Scientist: The target is the toxin CcdB from Pantoea: MQFDVYSHKNGKKYPYLVEVQSYLIDTPGRLMVAPLALPGEFVGSGELYPEVLVNGSKYRVVTTDIASVPVKALGDKVGDVSQYEAAIKNAIFRLFWGF

The starting nanobody, numbered sequentially along its chain, is: QVQLVESGGGLVQAGGSLRLSCAASGSIANVISMGWYRQAPGKQRELVAAINRRGIIYYADSVKGRFTLSRDNAKNTVYLQMNSLKPEDTAVYYCNVFDGLDYWGQGTQVTVSS

Co-folded model of the target and the binder:
Amino acid sequence: MQFDVYSHKNGKKYPYLVEVQSYLIDTPGRLMVAPLALPGEFVGSGELYPEVLVNGSKYRVVTTDIASVPVKALGDKVGDVSQYEAAIKNAIFRLFWGF
Amino acid sequence: QVQLVESGGGLVQAGGSLRLSCAASGSIANVISMGWYRQAPGKQRELVAAINRRGIIYYADSVKGRFTLSRDNAKNTVYLQMNSLKPEDTAVYYCNVFDGLDYWGQGTQVTVSS
């Protein structure tokens, strides 16, 4: 489901991935995701890189690294960031439309 | 670094108008966008209006038709004309400049009484 958070099976740099793709759009075998970074391990800030809480810990959505990943690369669901939908949509809007 | 000087906030009755201004100075050659965010008590900060380097203007749905953003490029200043103000427009309004990093004004209080 959109805004679900998954562990990344082989990801060392970013431990978690957030699903940014609408569930209405089917892409067999692949999913559009944005990585989540610990604030101290990522230099990006501001509205382009929204802060979210996952199980009480702060992360930044690495909007500039949105990418397609194989569904098989996703681990377990570890959380949900749907309460941050507006901030994440604004960050995507900013990236793709230059605001 | 970018410096921002905001002005124009205050108290106004519903249906009234205010005009906010924000002048940017310093290292502004690479500015991508300028605009206004607002934050009401207990709410997350939201984008109200912004203009980008191409001159394209965005408005939040809640303010379309009532607010007008304009830019004086020679002075690196943006203005937010706020008409038909409603109590739900009450917030601290922050000027924002984005060049890959976000720069924020100190914020100006806008209070709309019923």

All structures and binding outcomes here are computed predictions, not laboratory measurements.

In the nanobody's CDR3, F98 rests against the target's L48, R94 and F99. With F98->L, would predicted binding suffer?

Colleague: Yes, severely. The model finds no convincing way to dock this variant. Leucine is still hydrophobic, so the site probably needs the broad, flat face of an aromatic ring.

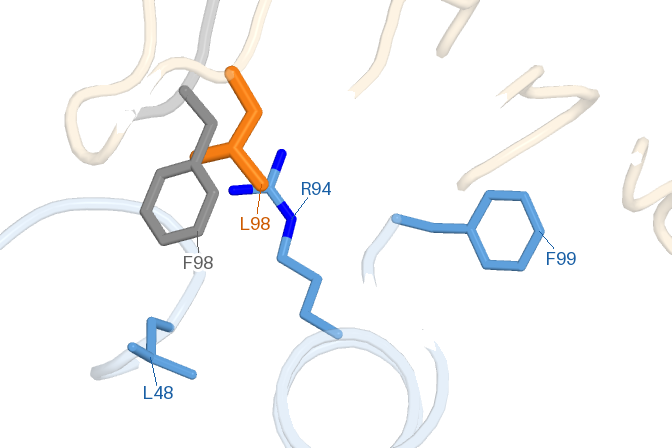
The F98->L site beside target L48, R94 and F99, with the old side chain gray, the new one orange and target residues blue, as in all the close-ups. In every panel, a dashed line is a polar contact in that particular model; only those that persist from model to model count as bonds in the text.

Scientist: Also in CDR3, L101 grazes target S45, while D102 forms a salt bridge with target R94 and a hydrogen bond to the E47 backbone. Is L101->H/D102->H a predicted improvement?

Colleague: No, it's a big step backward, with no reliable pose. Losing the negative charge opposite R94 is a plausible cause, though the two mutations can't be separated.

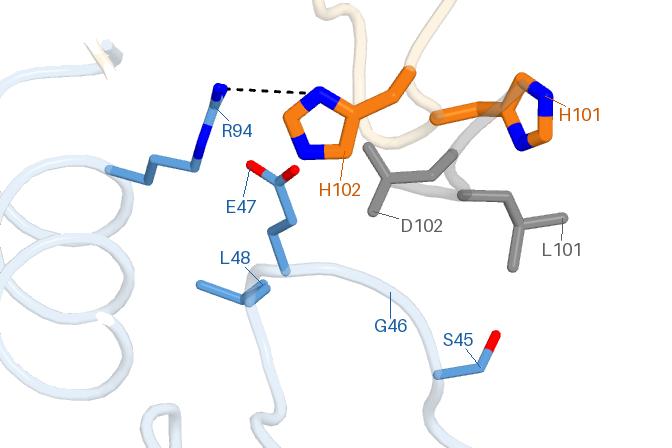
L101->H/D102->H beside target S45 through L48 and R94.

Scientist: N52, in CDR2, hydrogen-bonds to the backbone of target W97 and G98 and lies against F99. Would N52->Q/D102->V, which also replaces the salt-bridging aspartate, disrupt the modelled binding?

Colleague: Yes, badly, leaving the placement uncertain. Glutamine may hold its amide too far out, and valine can't pair with R94. Either could be responsible.

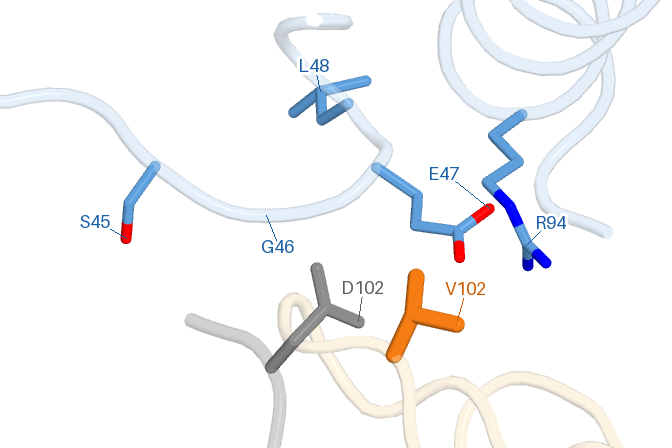
D102->V beside target S45 through L48 and R94.

Scientist: I32, in CDR1, sits against target G98. If I32->Y/F98->W were made, changing the ring next to target L48, R94 and F99 too, would predicted binding suffer?

Colleague: No, it would improve, and this becomes the current lead. W98 keeps the same partners, while Y32 only brushes G98. The larger indole may cover the site more fully, but this pair alone can't assign credit.

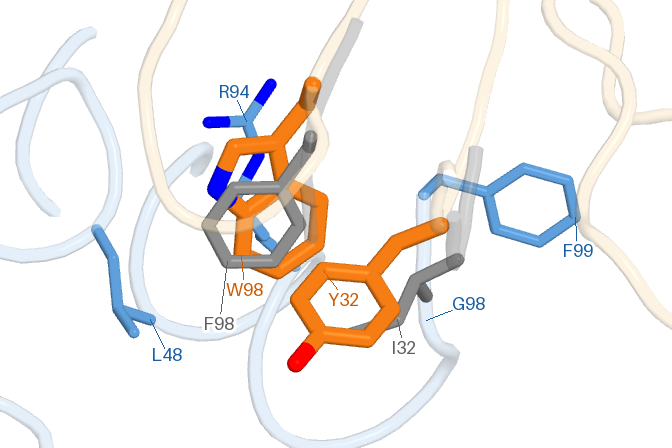
I32->Y/F98->W beside target L48, R94, G98 and F99.

Scientist: In this lead, N52 lies against target F99, and N96, in CDR3, hydrogen-bonds to target R94. Does N52->L/N96->S improve on it?

Colleague: No, it's predicted to be far worse, with no trustworthy complex. Leucine removes a polar group near the target's backbone, and serine may be too short to reach R94.

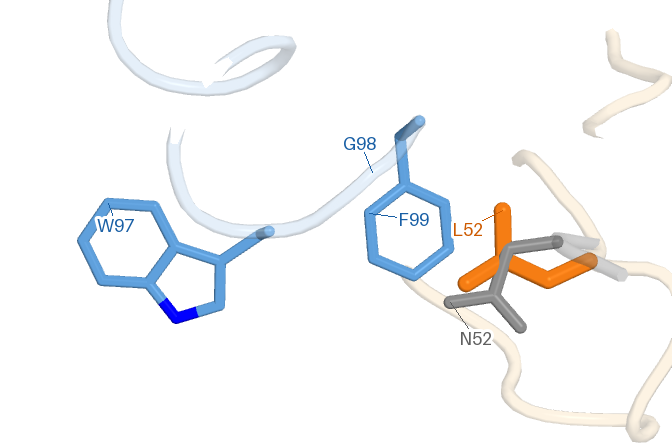
N52->L, overlaid on the earlier design's pose, beside target W97, G98 and F99.

Scientist: A50, in CDR2, just reaches target F99, and D102 engages target E47 and R94. Would A50->I/D102->E disrupt binding in the model?

Colleague: Yes, heavily, and no dependable pose emerges. Glutamate keeps the charge, but its extra carbon could misplace it, or isoleucine could crowd F99.

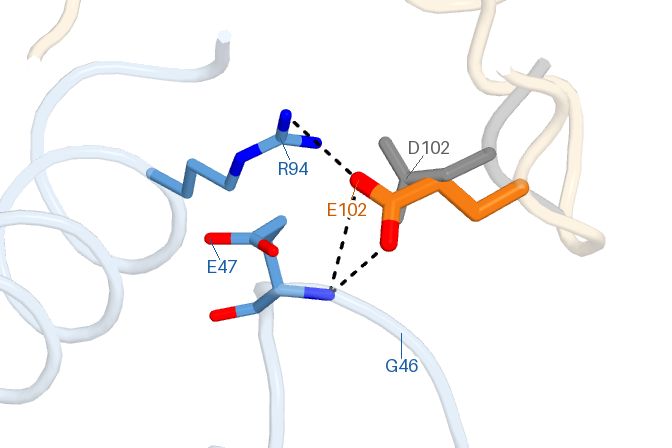
D102->E beside target G46, E47 and R94.

Scientist: What about N52->S alone, shortening the side chain that rests on target F99? Would predicted binding suffer?

Colleague: Yes, greatly. S52 only skims W97, G98 and F99. The nanobody's framework contacts also shift: Y37 meets target E47, Q44 trades a hydrogen bond to the Q83 backbone for contact with Y84, and L47 moves from F93 to N90. Serine is probably too small to fill asparagine's place.

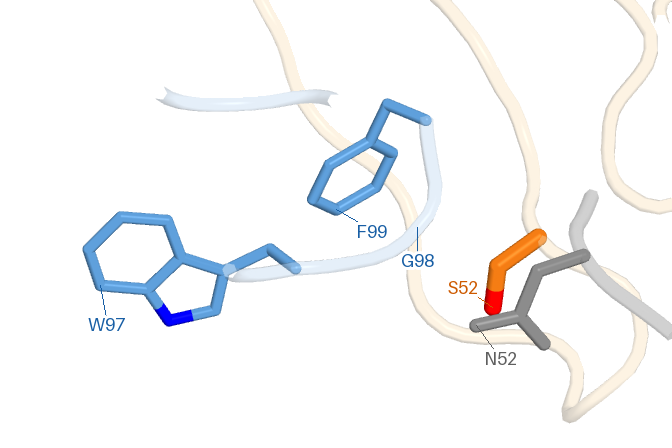
N52->S beside target W97, G98 and F99.

Scientist: N52->R/N96->H enlarges both asparagines, the one against target F99 and the one bonded to R94. Is that a predicted gain over the current lead?

Colleague: No, it's a large loss, and the model can't place it with confidence. Arginine may not fit beside F99, and histidine may miss the geometry for bonding to R94.

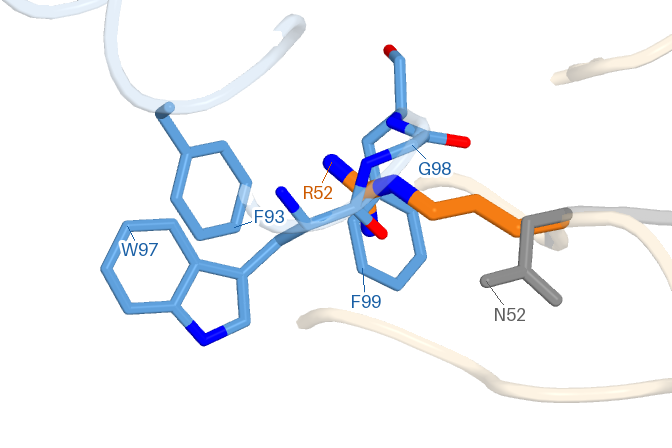
N52->R, overlaid on the earlier design's pose, beside target F93, W97, G98 and F99.

Scientist: N96 and W98 both contact target R94, and W98 also covers L48 and F99. Would N96->E/W98->D disrupt predicted binding?

Colleague: Yes, drastically, with no credible docking. Acids might seem natural partners for arginine, but these remove the aromatic surface and gather negative charge near the nanobody's own D102, both likely costs.

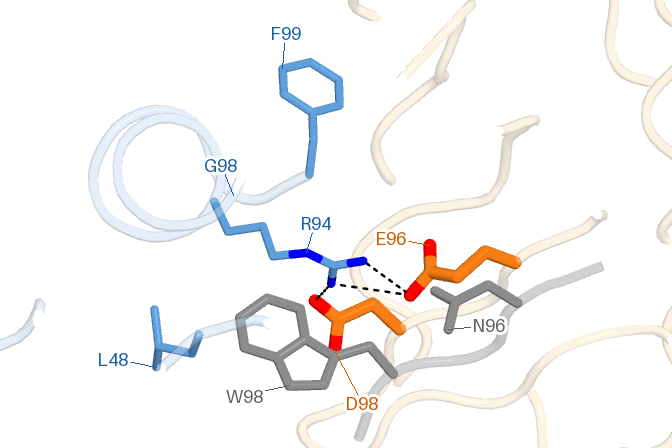
N96->E/W98->D beside target L48, R94, G98 and F99.

Scientist: I56, in CDR2, leans on target F99, and L101 grazes target S45. With I56->L/L101->E, would the modelled binding suffer?

Colleague: No, it would hold steady, so the lead stays. L56 touches F99 only lightly, and E101 still grazes S45. Neither position seems to demand an exact fit.

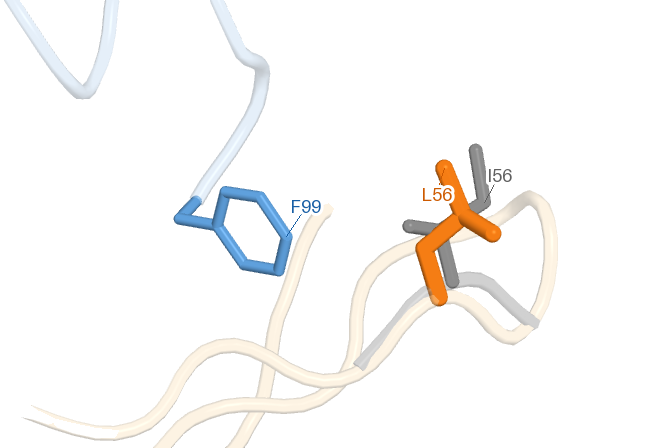
I56->L beside target F99.

Scientist: Is L101->E by itself, at that light contact with target S45, an improvement?

Colleague: No, it's predicted to be on par, and isn't kept. E101 has no lasting contact with the target, so it probably faces solvent, where a charge is easily accommodated.

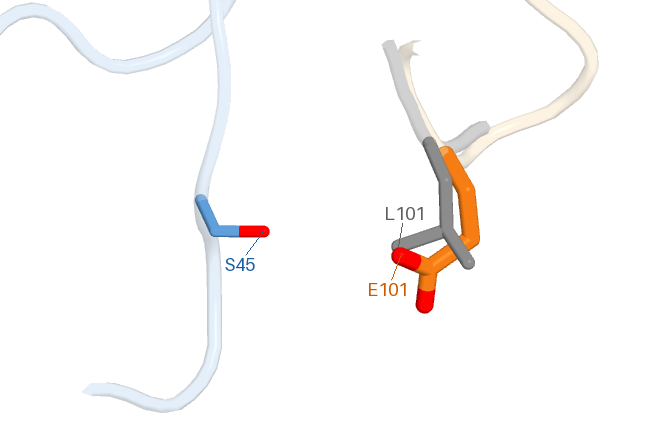
L101->E beside target S45.

Scientist: S33, in CDR1, touches target F99 and hydrogen-bonds to its backbone. Y58, in CDR2, lies on target F93 and F99, and D102 holds E47 and R94. Would S33->P/Y58->L/D102->Q disrupt predicted binding?

Colleague: Yes, severely, and the pose is unresolved. Proline can't donate a hydrogen bond, leucine has less reach and glutamine has no charge. Any of these could contribute.

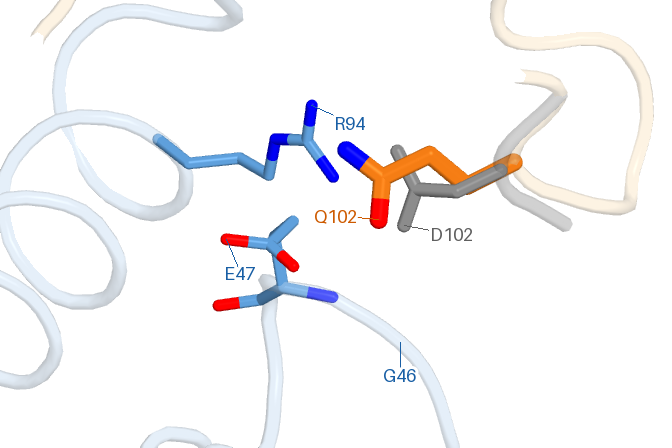
D102->Q, overlaid on the earlier design's pose, beside target G46, E47 and R94.

Scientist: If N96->L alone replaced the amide that hydrogen-bonds to target R94, would predicted binding suffer?

Colleague: Yes, plainly, though less drastically. L96 hardly reaches R94, while D102 now touches target G46 and sits near the like charge of E47. Leucine is close to asparagine in size, so the missing polar group is the likely cause.

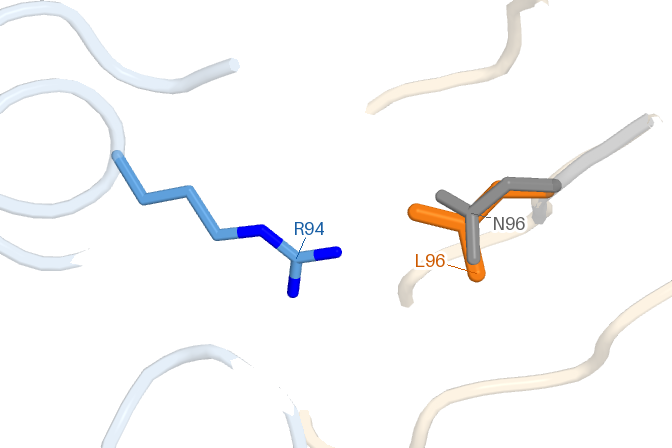
N96->L beside target R94.

Scientist: W98->F restores the original ring against target L48, R94 and F99 while keeping Y32. Does it beat the current lead?

Colleague: No, it's predicted to fall far behind. F98 keeps R94 and F99 but misses L48, and I56 loses its contact with F99. This isolates the tryptophan and suggests that it drove the earlier gain by spanning the site.

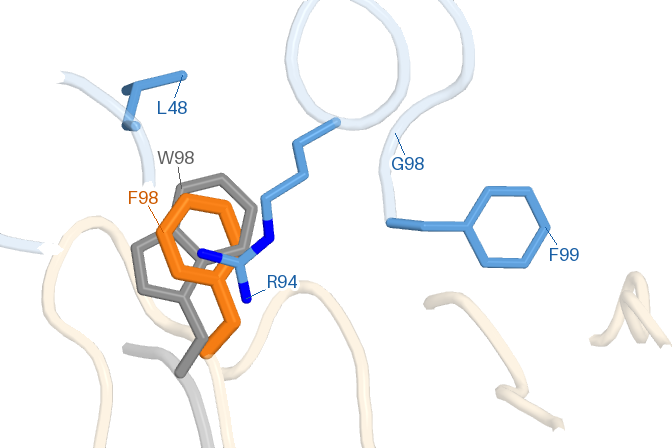
W98->F beside target L48, R94, G98 and F99.

Scientist: Would Y58->R, replacing the ring that lies on target F93 and F99, disrupt predicted binding?

Colleague: No, it enhances it, giving a new lead. R58 keeps both phenylalanines and also reaches target K89. Its long chain and flat, positive tip may suit those aromatic rings. D102 loses its packing against E47, and the framework shifts just as it did with N52->S, so that shift alone can't explain the gain.

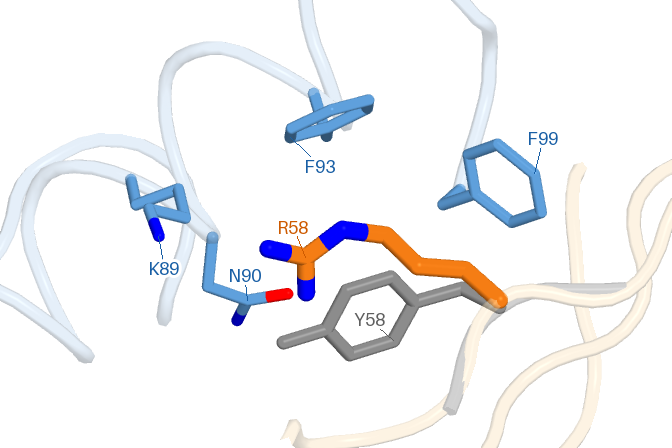
Y58->R, with the old binder overlaid on the new pose, beside target K89, N90, F93 and F99.

Scientist: In this lead, I56 rests on target F99, while L101 and CDR1's A29 have no consistent target contact. With A29->S/I56->E/L101->R, would predicted binding suffer?

Colleague: No, it would improve, and all three are carried forward. E56 still rests on F99, S29 and R101 stay clear of the target, and W98 adds contact with target G98. The contacts don't explain which mutation helps.

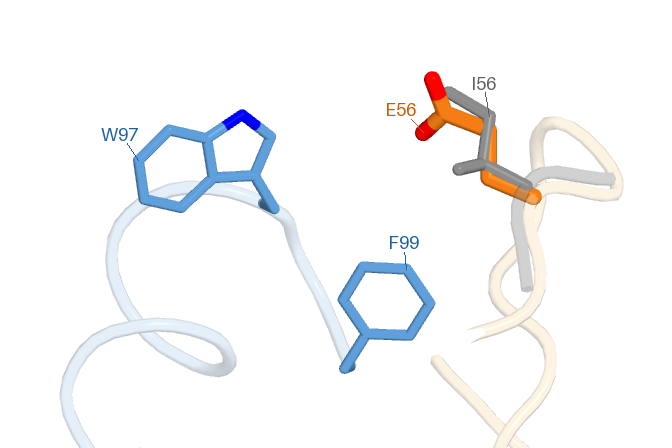
I56->E beside target W97 and F99.

Scientist: D102 still bonds to the backbone of target E47 and pairs with R94. Is D102->Y a predicted improvement?

Colleague: No, it's a major step backward. Y102 hydrogen-bonds to the backbone of S45, E47 and L48 and lies against G46 and E47. But the salt bridge is gone, W98 loses target L48 and G98, and E56 loses F99. The new loop contacts apparently can't make up for those losses.

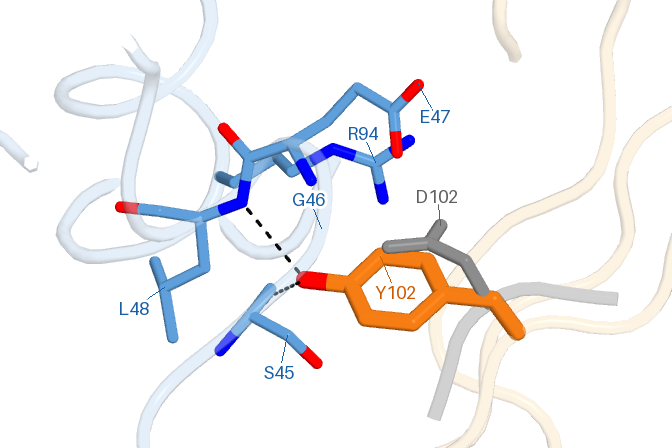
D102->Y beside target S45 through L48 and R94.

Scientist: R58 now touches target F93 and F99. Would going back with R58->Y disrupt the modelled binding?

Colleague: Yes, strongly. Tyrosine touches the same residues, so the contacts don't account for it. Still, arginine is favored in both backgrounds, perhaps because its charge suits the aromatic rings or the neighboring charged groups.

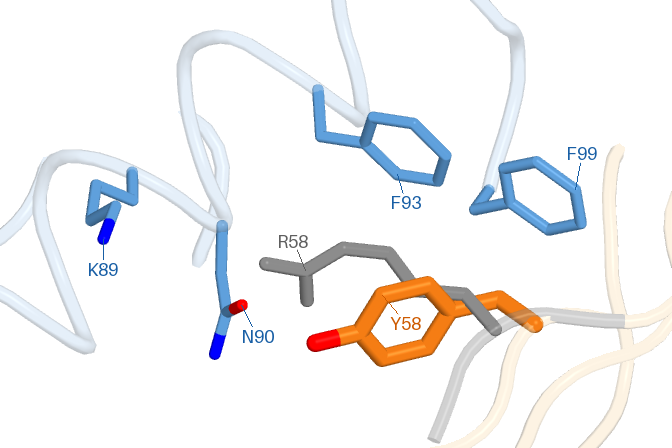
R58->Y beside target K89, N90, F93 and F99.

Scientist: S33 still touches target F99 and bonds to its backbone, while R54, in CDR2, has no stable target contact. With S33->F/R54->L, would predicted binding suffer?

Colleague: Yes, greatly, and the model settles on no clear pose. Phenylalanine removes the hydroxyl and probably crowds F99, although an effect of R54->L can't be excluded.

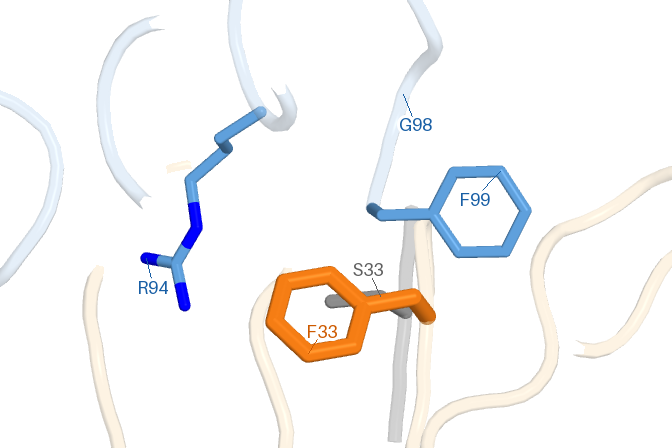
S33->F beside target R94, G98 and F99.

Scientist: Which design comes out best overall?

Colleague: The one carrying A29->S/I32->Y/I56->E/Y58->R/F98->W/L101->R. It's predicted to bind far better than the start, with a confidently modelled interface. Its sequence is: QVQLVESGGGLVQAGGSLRLSCAASGSISNVYSMGWYRQAPGKQRELVAAINRRGEIRYADSVKGRFTLSRDNAKNTVYLQMNSLKPEDTAVYYCNVWDGRDYWGQGTQVTVSS

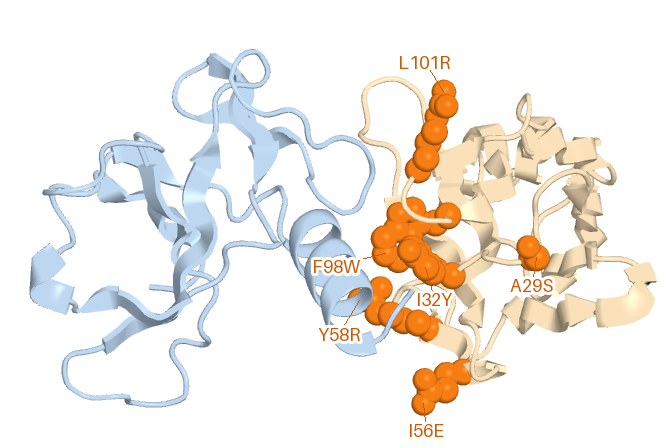
The whole final complex, with the target pale blue, the nanobody pale orange and the side chains that differ from the start as orange spheres.

Scientist: So what does this target want from a binder?

Colleague: The predictions favor a close fit around two target residues, R94 in a helix and F99 at the end of the chain. For R94, they favor nanobody D102, which supplies the opposite charge and also bonds to the E47 backbone, and N96 as a hydrogen-bond partner. Tryptophan at 98 links the two sites, covering target L48, R94, G98 and F99.

Around F99, they favor asparagine at 52, which bonds to the W97 backbone, and arginine at 58, which also covers F93. The small S33 and A50 look worth keeping, though they change only alongside other mutations. In the framework, Y37 bonds to target N90 and R94, Y37 and W104 rest on E47, Q44 on Y84 and L47 on N90. Positions 56 and 101 are more forgiving and accept charged side chains.

The predictions argue against a smaller side chain at 98, a hydrophobic one at 96, resizing N52, returning to tyrosine at 58, or giving up D102, even for a residue that makes more hydrogen bonds.